Client: The target is the AcvB/VirJ family lysyl-phosphatidylglycerol hydrolase from Pedobacter gandavensis.

Target sequence: MKPVLVLMFLFLLFNKNSAELMDVQPPMALIVERGQPYTGDLPLKLIPANQKNKLPLVFMISGDGGWSRFDQALAEELASKGLSVLGLDAQKYFWKAKTPDQASKDINLALSHYLGSLGKESLVLGGYSFGASIVPFIANRLPANLRAQLKAVISLSPDVSTDFEIHLIDLLNFNSTKNKYNVVAEMKKLMPLVPVSIFGSDEGDKIKSTFLKEGLKVITMEGDHHFDKDYGKIAAVFVKQIPL

Starting minibinder sequence: VSDDDDDDERDRRYDMYREELEMLRELMRELKASDDGDPEAKERMIQFLMLLMMIILQLMEALRRERRRQ

Computed backbone of the complex, before any changes:
């Protein structure tokens, strides 16, 4: 590895990032509407479909890497299929351990606002990796009016447990314990709504086998934990799980 | 400068540091996979990259704690 490359990183870290204040208006970024009744500060991204329609709002919780290129590209594919996506940057939100009740309270406020402001009458809860493990807890704690609108719960590469916290140090491959809340038990409480768990074929078999032994619906797609970044195929499989 | 402008700047800086962290994690993965060169130089570079990543993680942690604390 070349030392000059490391020095370039140090230089970049010390560069002031005081762009003109006018660069804070990103044209392609999610825009939360002005004067909205939703006053929460969740780290949300809105990727609207280009056409008005009656398809559900997809609420998508990111992995522990935050709202990355994976999450954005998948959301754009879903939007191209007519599904507006409201994304949660889990890395920013789960900076401190939450309880399922706290996370659900915060998310329910956002869902109520955006379903109304987007004119949506139905909802899909989805998640990737870390977020895939969170969504069943949110689904089980929806108030009755939101639960009646819930069409599907779709988990991309879930785990068997979660602690409702993202430890940034774990990005450096340090061990952390994530066994505080049981994801499998939570998914089973969603019945008769059948949650869908989607795994890559190259992922280890232990989690998938646990889900299958517990009677949970599992779909296997070709690829690794990122499904070989075939966002078009991921989106197609995702949409197929939503009742018409 | 308003509180909303400060929050937007914090989010922009967080996202910048997150991208830099991903670049460093890629470099670390490539470095650890390499069998080339002097083992002592490789270990010193691993330790230096770890220090850089720890500094970036601390900056990210501070920014996300301060994000919309109100």
């Amino acid at each position: 590895m070349k030392p000059v490359l490391v020095l370039m990183f140090l230089f970049l870290l010390f560069n002031k990032n005081s762009a003109e204040l006018m660069d804070v208006q990103p044209p392609m970024a999610l825009i939360v509407e002005r004067g909205q009744p939703y006053t929460g500060d969740l780290p949300l991204k809105l990727i609207p479909a280009n056409q008005k329609n009656k398809l559900p709002l997809v609420f998508m919780i990111s992995g522990d890497g935050g709202w990355s290129r994976f999450d954005q590209a998948l959301a754009e594919e879903l939007a191209s299929k007519g599904l507006s996506v409201l994304g949660l940057d889990a890395q920013k939100y789960f900076w401190k351990a939450k309880t399922p009740d706290q996370a659900s309270k915060d998310i329910n406020l956002a869902l109520s606002h955006y379903l109304g402001s987007l004119g949506k009458e139905s909802l899909v809860l989805g998640g990737y990796s870390f977020g895939a493990s969170i969504v069943p807890f949110i689904a089980n704690r929806l108030p009755a009016n939101l639960r009646a609108q819930l069409k599907a719960v779709i988990s991309l590469s879930p785990d068997v447990s979660t602690d409702f916290e993202i430890h940034l140090i774990d990005l450096l491959n340090f061990n952390s314990t994530k066994n505080k809340y049981n994801v499998v038990a939570e998914m089973k409480k969603l019945m008769p709504l059948v949650p869908v768990s989607i795994f890559g074929s190259d992922e280890g078999d232990k989690i998938k086998s646990t889900f299958l032994k517990e009677g949970l619906k599992v779909i296997t797609m070709e690829g690794d934990h990122h499904f070989d970044k075939d966002y078009g195929k991921i989106a197609a499989v995702f949409v197929k799980q939503i009742p018409l | 400068v308003s509180d909303d402008d400060d929050d937007d700047e914090r989010d922009r800086r967080y996202d910048m540091y997150r991208e830099e962290l991903e670049m460093l994690r890629e470099l670390m993965r490539e470095l650890k996979a390499s069998d080339d060169g002097d083992p002592e130089a490789k270990e010193r570079m691993i330790q230096f990259l770890m220090l850089l990543m720890m500094i970036i993680l601390q900056l990210m942690e501070a920014l996300r704690r301060e994000r919309r604390r109100q």

Consultant: All the structures and binding outcomes here are computed predictions, not measurements.

Client: The first mutant is E19W, in the binder's first helix, where E19 has no steady contact with the target. How does its affinity compare with that of the parent sequence, meaning the best design so far?

Consultant: It is predicted to fall far short. The mutant has no reliable placement on the target. A bulky aromatic ring may be a poor substitute for an acid here, but the parent's contacts don't explain the loss.

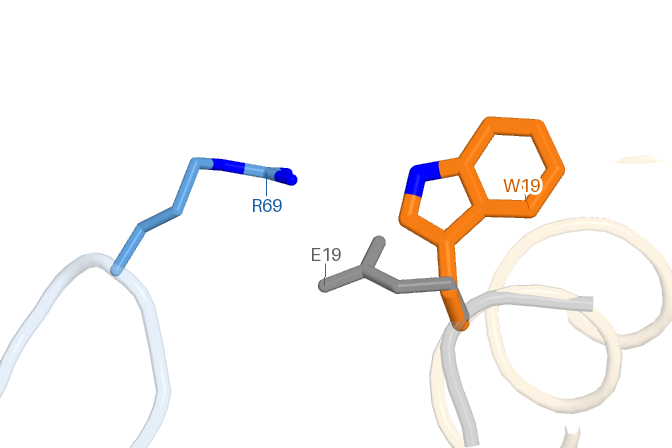
The E19W swap on the parent's pose near target R69, with the old side chain gray, the new one orange and target residues blue. The close-ups each come from a single predicted structure, whose polar contacts are dashed; the discussion ignores those that don't recur across predictions.

Client: Binder R25, also in the first helix, rests against target L171 and hydrogen-bonds to its backbone. Does R25F favor or disfavor binding?

Consultant: It strongly disfavors predicted binding, and no convincing complex emerges. Phenylalanine could lie against a leucine, but it cannot donate a hydrogen bond, so the link to the backbone is probably what is missed.

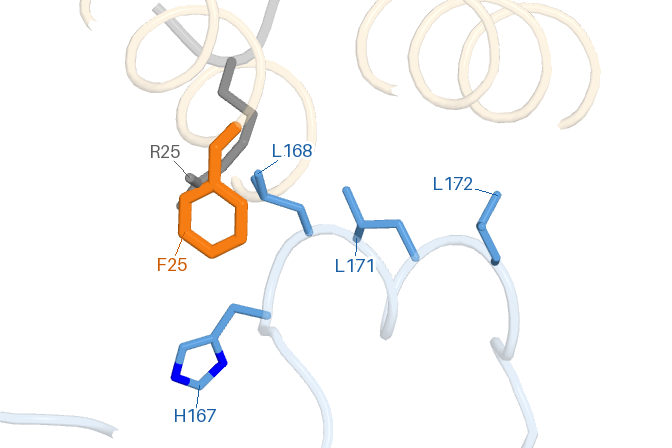
The R25F swap, with target H167, L168, L171 and L172.

Client: In the same helix, R18 forms a salt bridge with target D89 and a hydrogen bond to Q91, while lying near the like charge of target K92. Would R18Y be a step backward?

Consultant: Yes, modelled binding worsens greatly, and the binder's position becomes uncertain. Tyrosine removes the positive charge beside K92 but also gives up the salt bridge, which likely matters more.

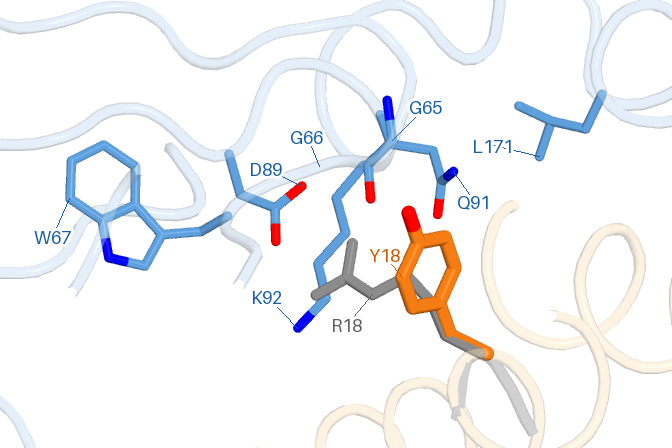
The R18Y swap on the parent's pose, with target residues including W67, D89, Q91 and K92.

Client: Binder R68, at the end of the second helix, has no lasting target contact. Is R68N a neutral change?

Consultant: Yes, it is predicted to be about neutral, and it isn't kept. N68 lies against target W95, but the binder shifts, separating its F48 from target V6 and its I56 from target L13. The gain and the losses may cancel.

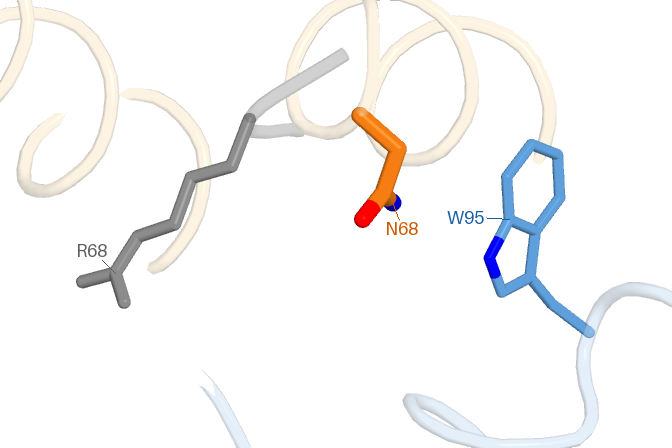
The R68N swap beside target W95, with the parent overlaid on the mutant's pose.

Client: R64, in the binder's second helix, hydrogen-bonds to the backbones of target Q91 and I166 and packs against W95 and L168. Would R64F disrupt binding?

Consultant: Yes, predicted binding is weaker. In a shifted pose, F64 touches target K92 and W95 but makes neither hydrogen bond. Binder M45 and F48 also lose target M1 and V6, respectively. Aromatic packing apparently cannot replace arginine's bridge between two stretches of backbone.

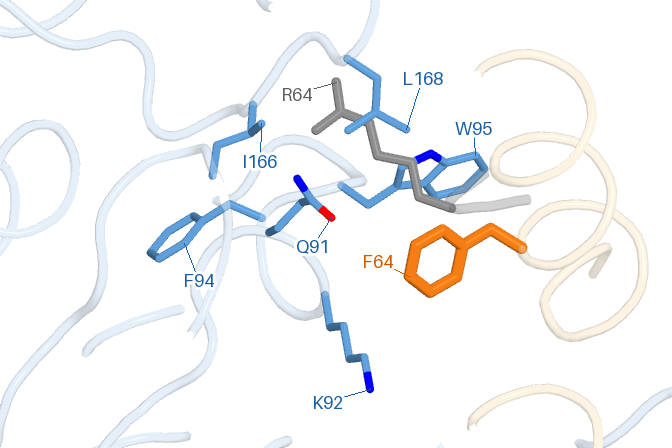
The R64F swap, with target Q91, K92, F94, W95, I166 and L168.

Client: What would you expect R64Q, which puts a polar amide in place of that bridging arginine, to do to binding strength?

Consultant: Probably weaken it. The prediction yields no trustworthy pose. Glutamine can donate hydrogen bonds, but it is shorter and uncharged, and may be unable to reach both target Q91 and I166.

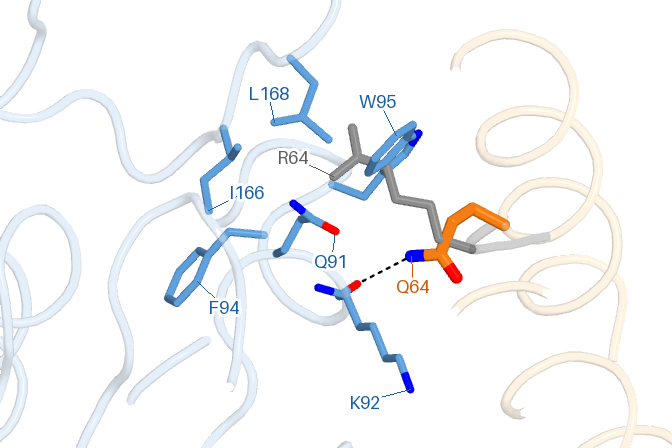
The R64Q swap, with target Q91, K92, F94, W95, I166 and L168.

Client: Binder D11, in the first helix, only grazes target K92. How does D11Y compare with the parent sequence in affinity?

Consultant: Its predicted affinity falls far below the parent's, with no clear docking position. The aspartate may offer an attraction to K92 that tyrosine lacks, since opposite charges can act without close contact.

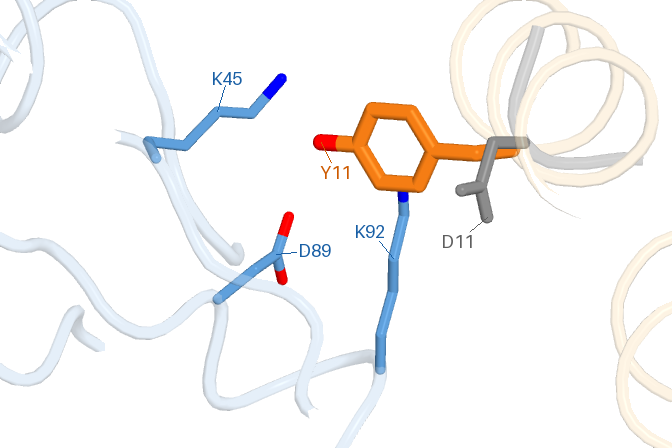
The D11Y swap on the parent's pose, with target K45, D89 and K92.

Client: Y17, in the binder's first helix, has no consistent partner on the target. Comment on whether Y17V favors or disfavors binding.

Consultant: It heavily disfavors binding in the prediction, which cannot place the mutant with confidence. The contacts offer no explanation. Valine branches close to the backbone and suits helices poorly, so the effect could be on the binder's own shape.

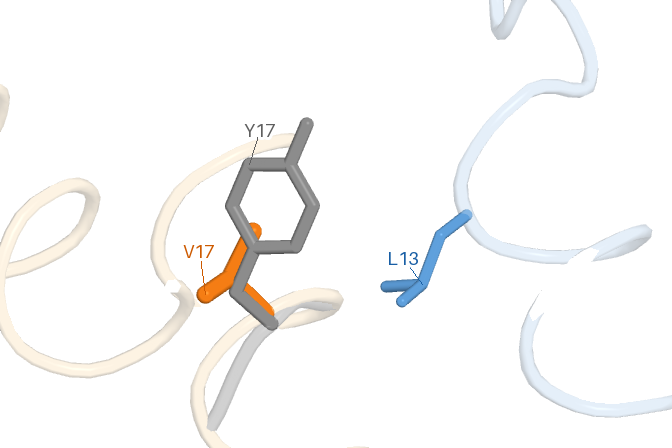
The Y17V swap on the parent's pose, near target L13.

Client: Would Y17D, putting an acid at that same unengaged position, be a step backward?

Consultant: Yes, computed binding is far worse, again without a dependable pose. Valine and aspartate differ chemically, yet both remove a large ring and are poor helix formers. Either shared feature could be responsible.

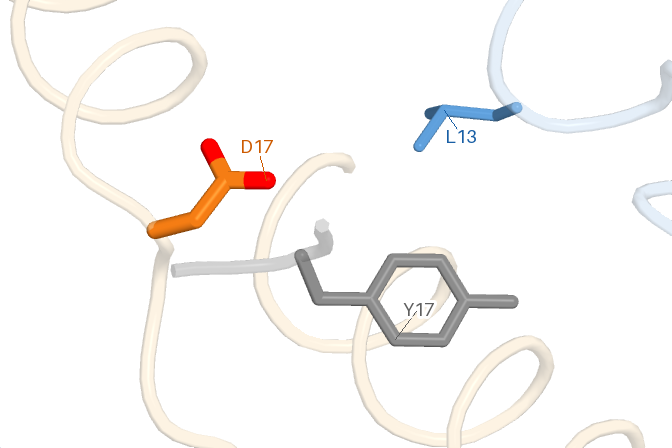
The Y17D swap on the parent's pose, near target L13.

Client: Binder E20, in the first helix, brushes target L12 and L13. Is E20D neutral as far as binding goes?

Consultant: Yes, roughly neutral in the prediction, so the parent sequence stays. D20 holds no steady contact, the pose moves, and binder M45 leaves target V6. Shortening the side chain while keeping its charge probably costs little because its contacts are marginal.

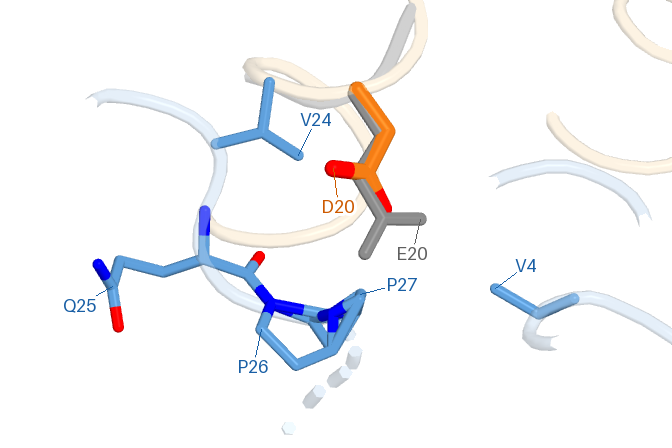
The E20D swap with the parent overlaid on the mutant's pose, showing target V4, V24, Q25, P26 and P27.

Client: Back at binder R18, the partner of target D89 and Q91, would R18Q disrupt binding?

Consultant: Yes, predicted binding is severely disrupted, and no well-defined complex forms. Like tyrosine, glutamine can hydrogen-bond but cannot form a salt bridge. Together the two mutants suggest that this position needs a positive charge reaching D89.

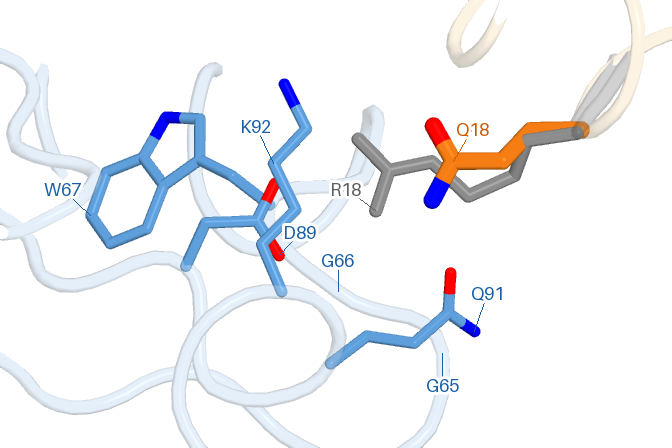
The R18Q swap on the parent's pose, with target residues including W67, D89, Q91 and K92.

Client: D11G removes the binder side chain that skims target K92. What would you expect that to do to binding, if anything?

Consultant: Probably weaken it a great deal. The mutant's placement is unreliable. Since both tiny glycine and large tyrosine fare badly, crowding alone is an unlikely cause and the lost negative charge a plausible one. Glycine may also loosen the helix.

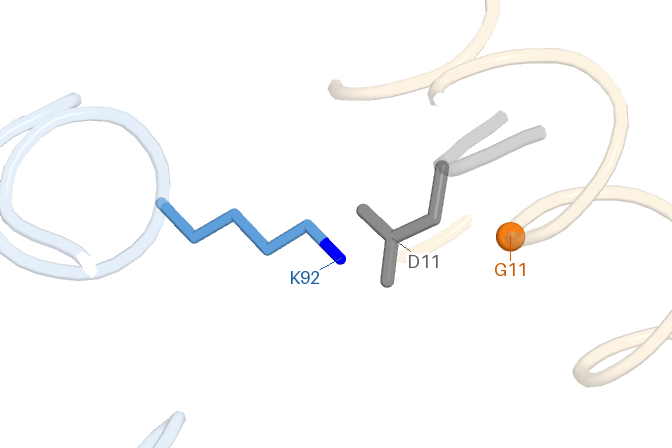
The D11G swap, with target K92.

Client: R67, late in the binder's second helix, makes only glancing contact with target D41. How does R67K compare with the parent sequence?

Consultant: It falls short in predicted affinity. K67 has no stable partner, and the binder shifts so that its R68 meets target W95, close to the like charge of target K96. Binder L24, F48 and I56 lose their packing against target F9, V6 and L13, respectively. Charge alone seems insufficient here; arginine's longer reach and broader tip may help hold the pose.

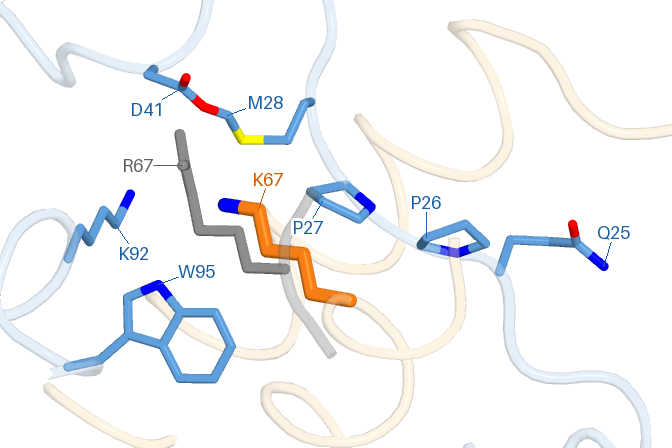
The R67K swap, with target residues including D41, K92 and W95.

Client: Does R64V favor or disfavor binding? It replaces the binder arginine that links the backbones of target Q91 and I166.

Consultant: It sharply disfavors modelled binding, leaving no credible pose. All three replacements for R64 lack its hydrogen-bonding guanidinium group. Valine may fare worst because it also has little reach for packing and is less comfortable in a helix.

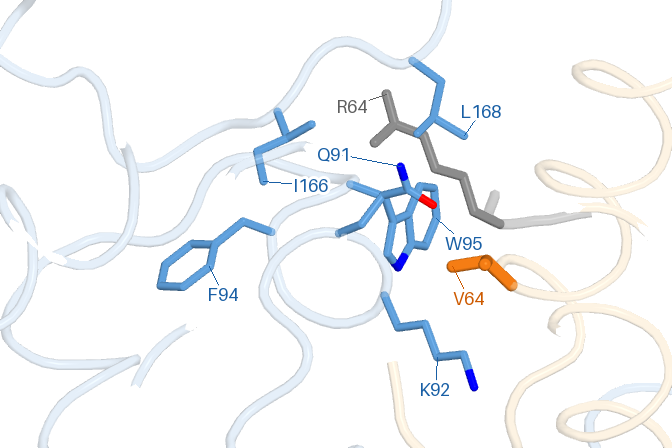
The R64V swap, with target Q91, K92, F94, W95, I166 and L168.

Client: M23, in the binder's first helix, lies against target F9. Would M23D be a step backward?

Consultant: No, it is a predicted step forward, and this mutant becomes the parent sequence. D23 forms a salt bridge with target R69. The pose shifts, with binder L24 leaving target F9 and binder M45 leaving target M1 and V6. The new charge pair plausibly outweighs that hydrophobic packing near the target's N-terminus.

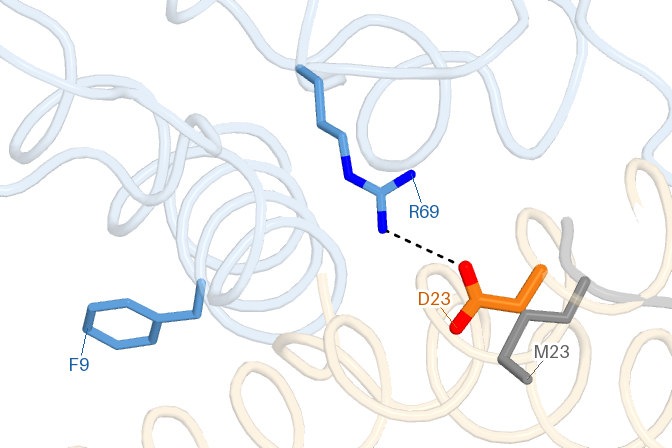
The M23D swap, with target F9 and R69.

Client: With M23D in place, binder R68 lightly touches target D41. Is R68Y a neutral change?

Consultant: No, it is predicted to be beneficial, and it joins M23D in the parent sequence. Y68 nestles against target P43, K92 and W95. As the binder moves, its R67 trades a hydrogen bond to the backbone of target D41 for a salt bridge with that residue. Binder D15 moves away from the like charge of target D89, although binder D7 approaches that of D41, and the bridge from D23 to target R69 is lost. A ring probably suits this patch because it covers proline, tryptophan and the lysine's carbon chain, whereas the small asparagine, on the earlier parent, reaches only W95.

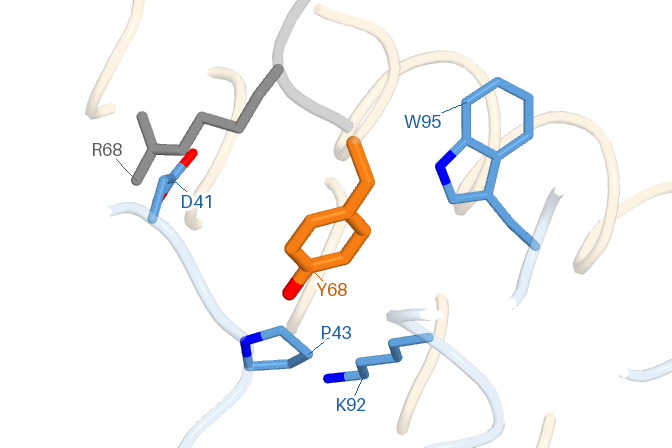
The R68Y swap with the parent overlaid on the mutant's pose, showing target D41, P43, K92 and W95.

Client: Would Y68W disrupt binding, given that the tyrosine sits against target P43, K92 and W95?

Consultant: No, it enhances predicted binding and is carried forward. The pose adjusts again, and W68 packs against target D41, L42, P43 and K92, with a backbone hydrogen bond to target W95. The larger double ring likely covers this patch more fully.

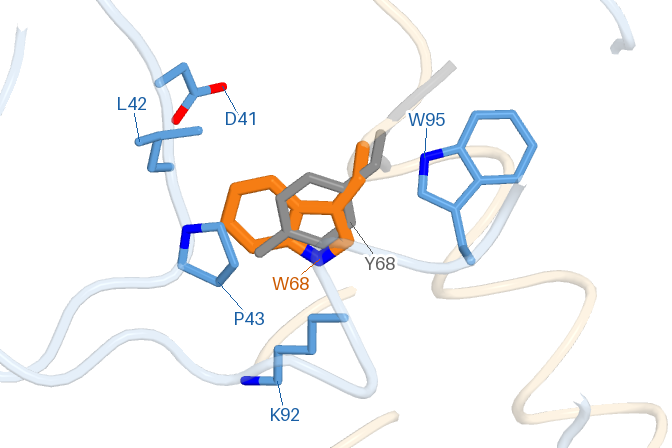
The Y68W swap with the parent overlaid on the mutant's pose, showing target D41, L42, P43, K92 and W95.

Client: Which design is best overall?

Consultant: The one carrying M23D and R68W. Its predicted binding is far better than the starting design's, and its interface is modelled with confidence.

Final sequence: VSDDDDDDERDRRYDMYREELEDLRELMRELKASDDGDPEAKERMIQFLMLLMMIILQLMEALRRERWRQ

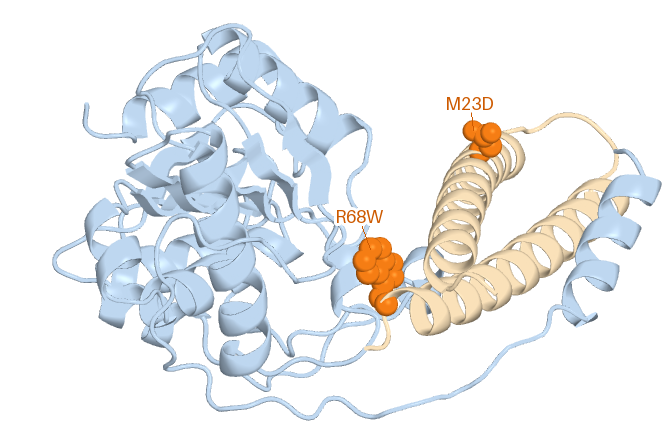
The whole final complex, with the target pale blue, the binder pale orange and the changed side chains, D23 and W68, as orange spheres.

Client: What does this target want from a binder?

Consultant: The predictions favor arginines at three polar anchors: R18 for target D89 and Q91, R25 for the backbone of target L171, and R64 for the backbones of target Q91 and I166. Arginine is also preferred to lysine at binder position 67, opposite target D41.

They favor a large aromatic at position 68, with tryptophan the best of those tried, against target P43 and its neighbors. Binder M50, M53, M54, L57 and M60 cover the hydrophobic patch of target L168, I169 and L172, though no swap tests them.

On the first helix, they favor acids facing the target's positive charges. In the final model, binder D11 and D15 pair with target K92, and binder E19 with target R69. Aspartate at 23 helps when introduced, although its salt bridge does not persist. Binder Y17, which ends up against target L12, also appears worth keeping.

The predictions argue against replacing the anchoring arginines with neutral side chains, removing the acids at 11 and 19, or putting a small, poor helix former at 17. They also warn against treating a residue as free to change just because it shows little contact in one pose.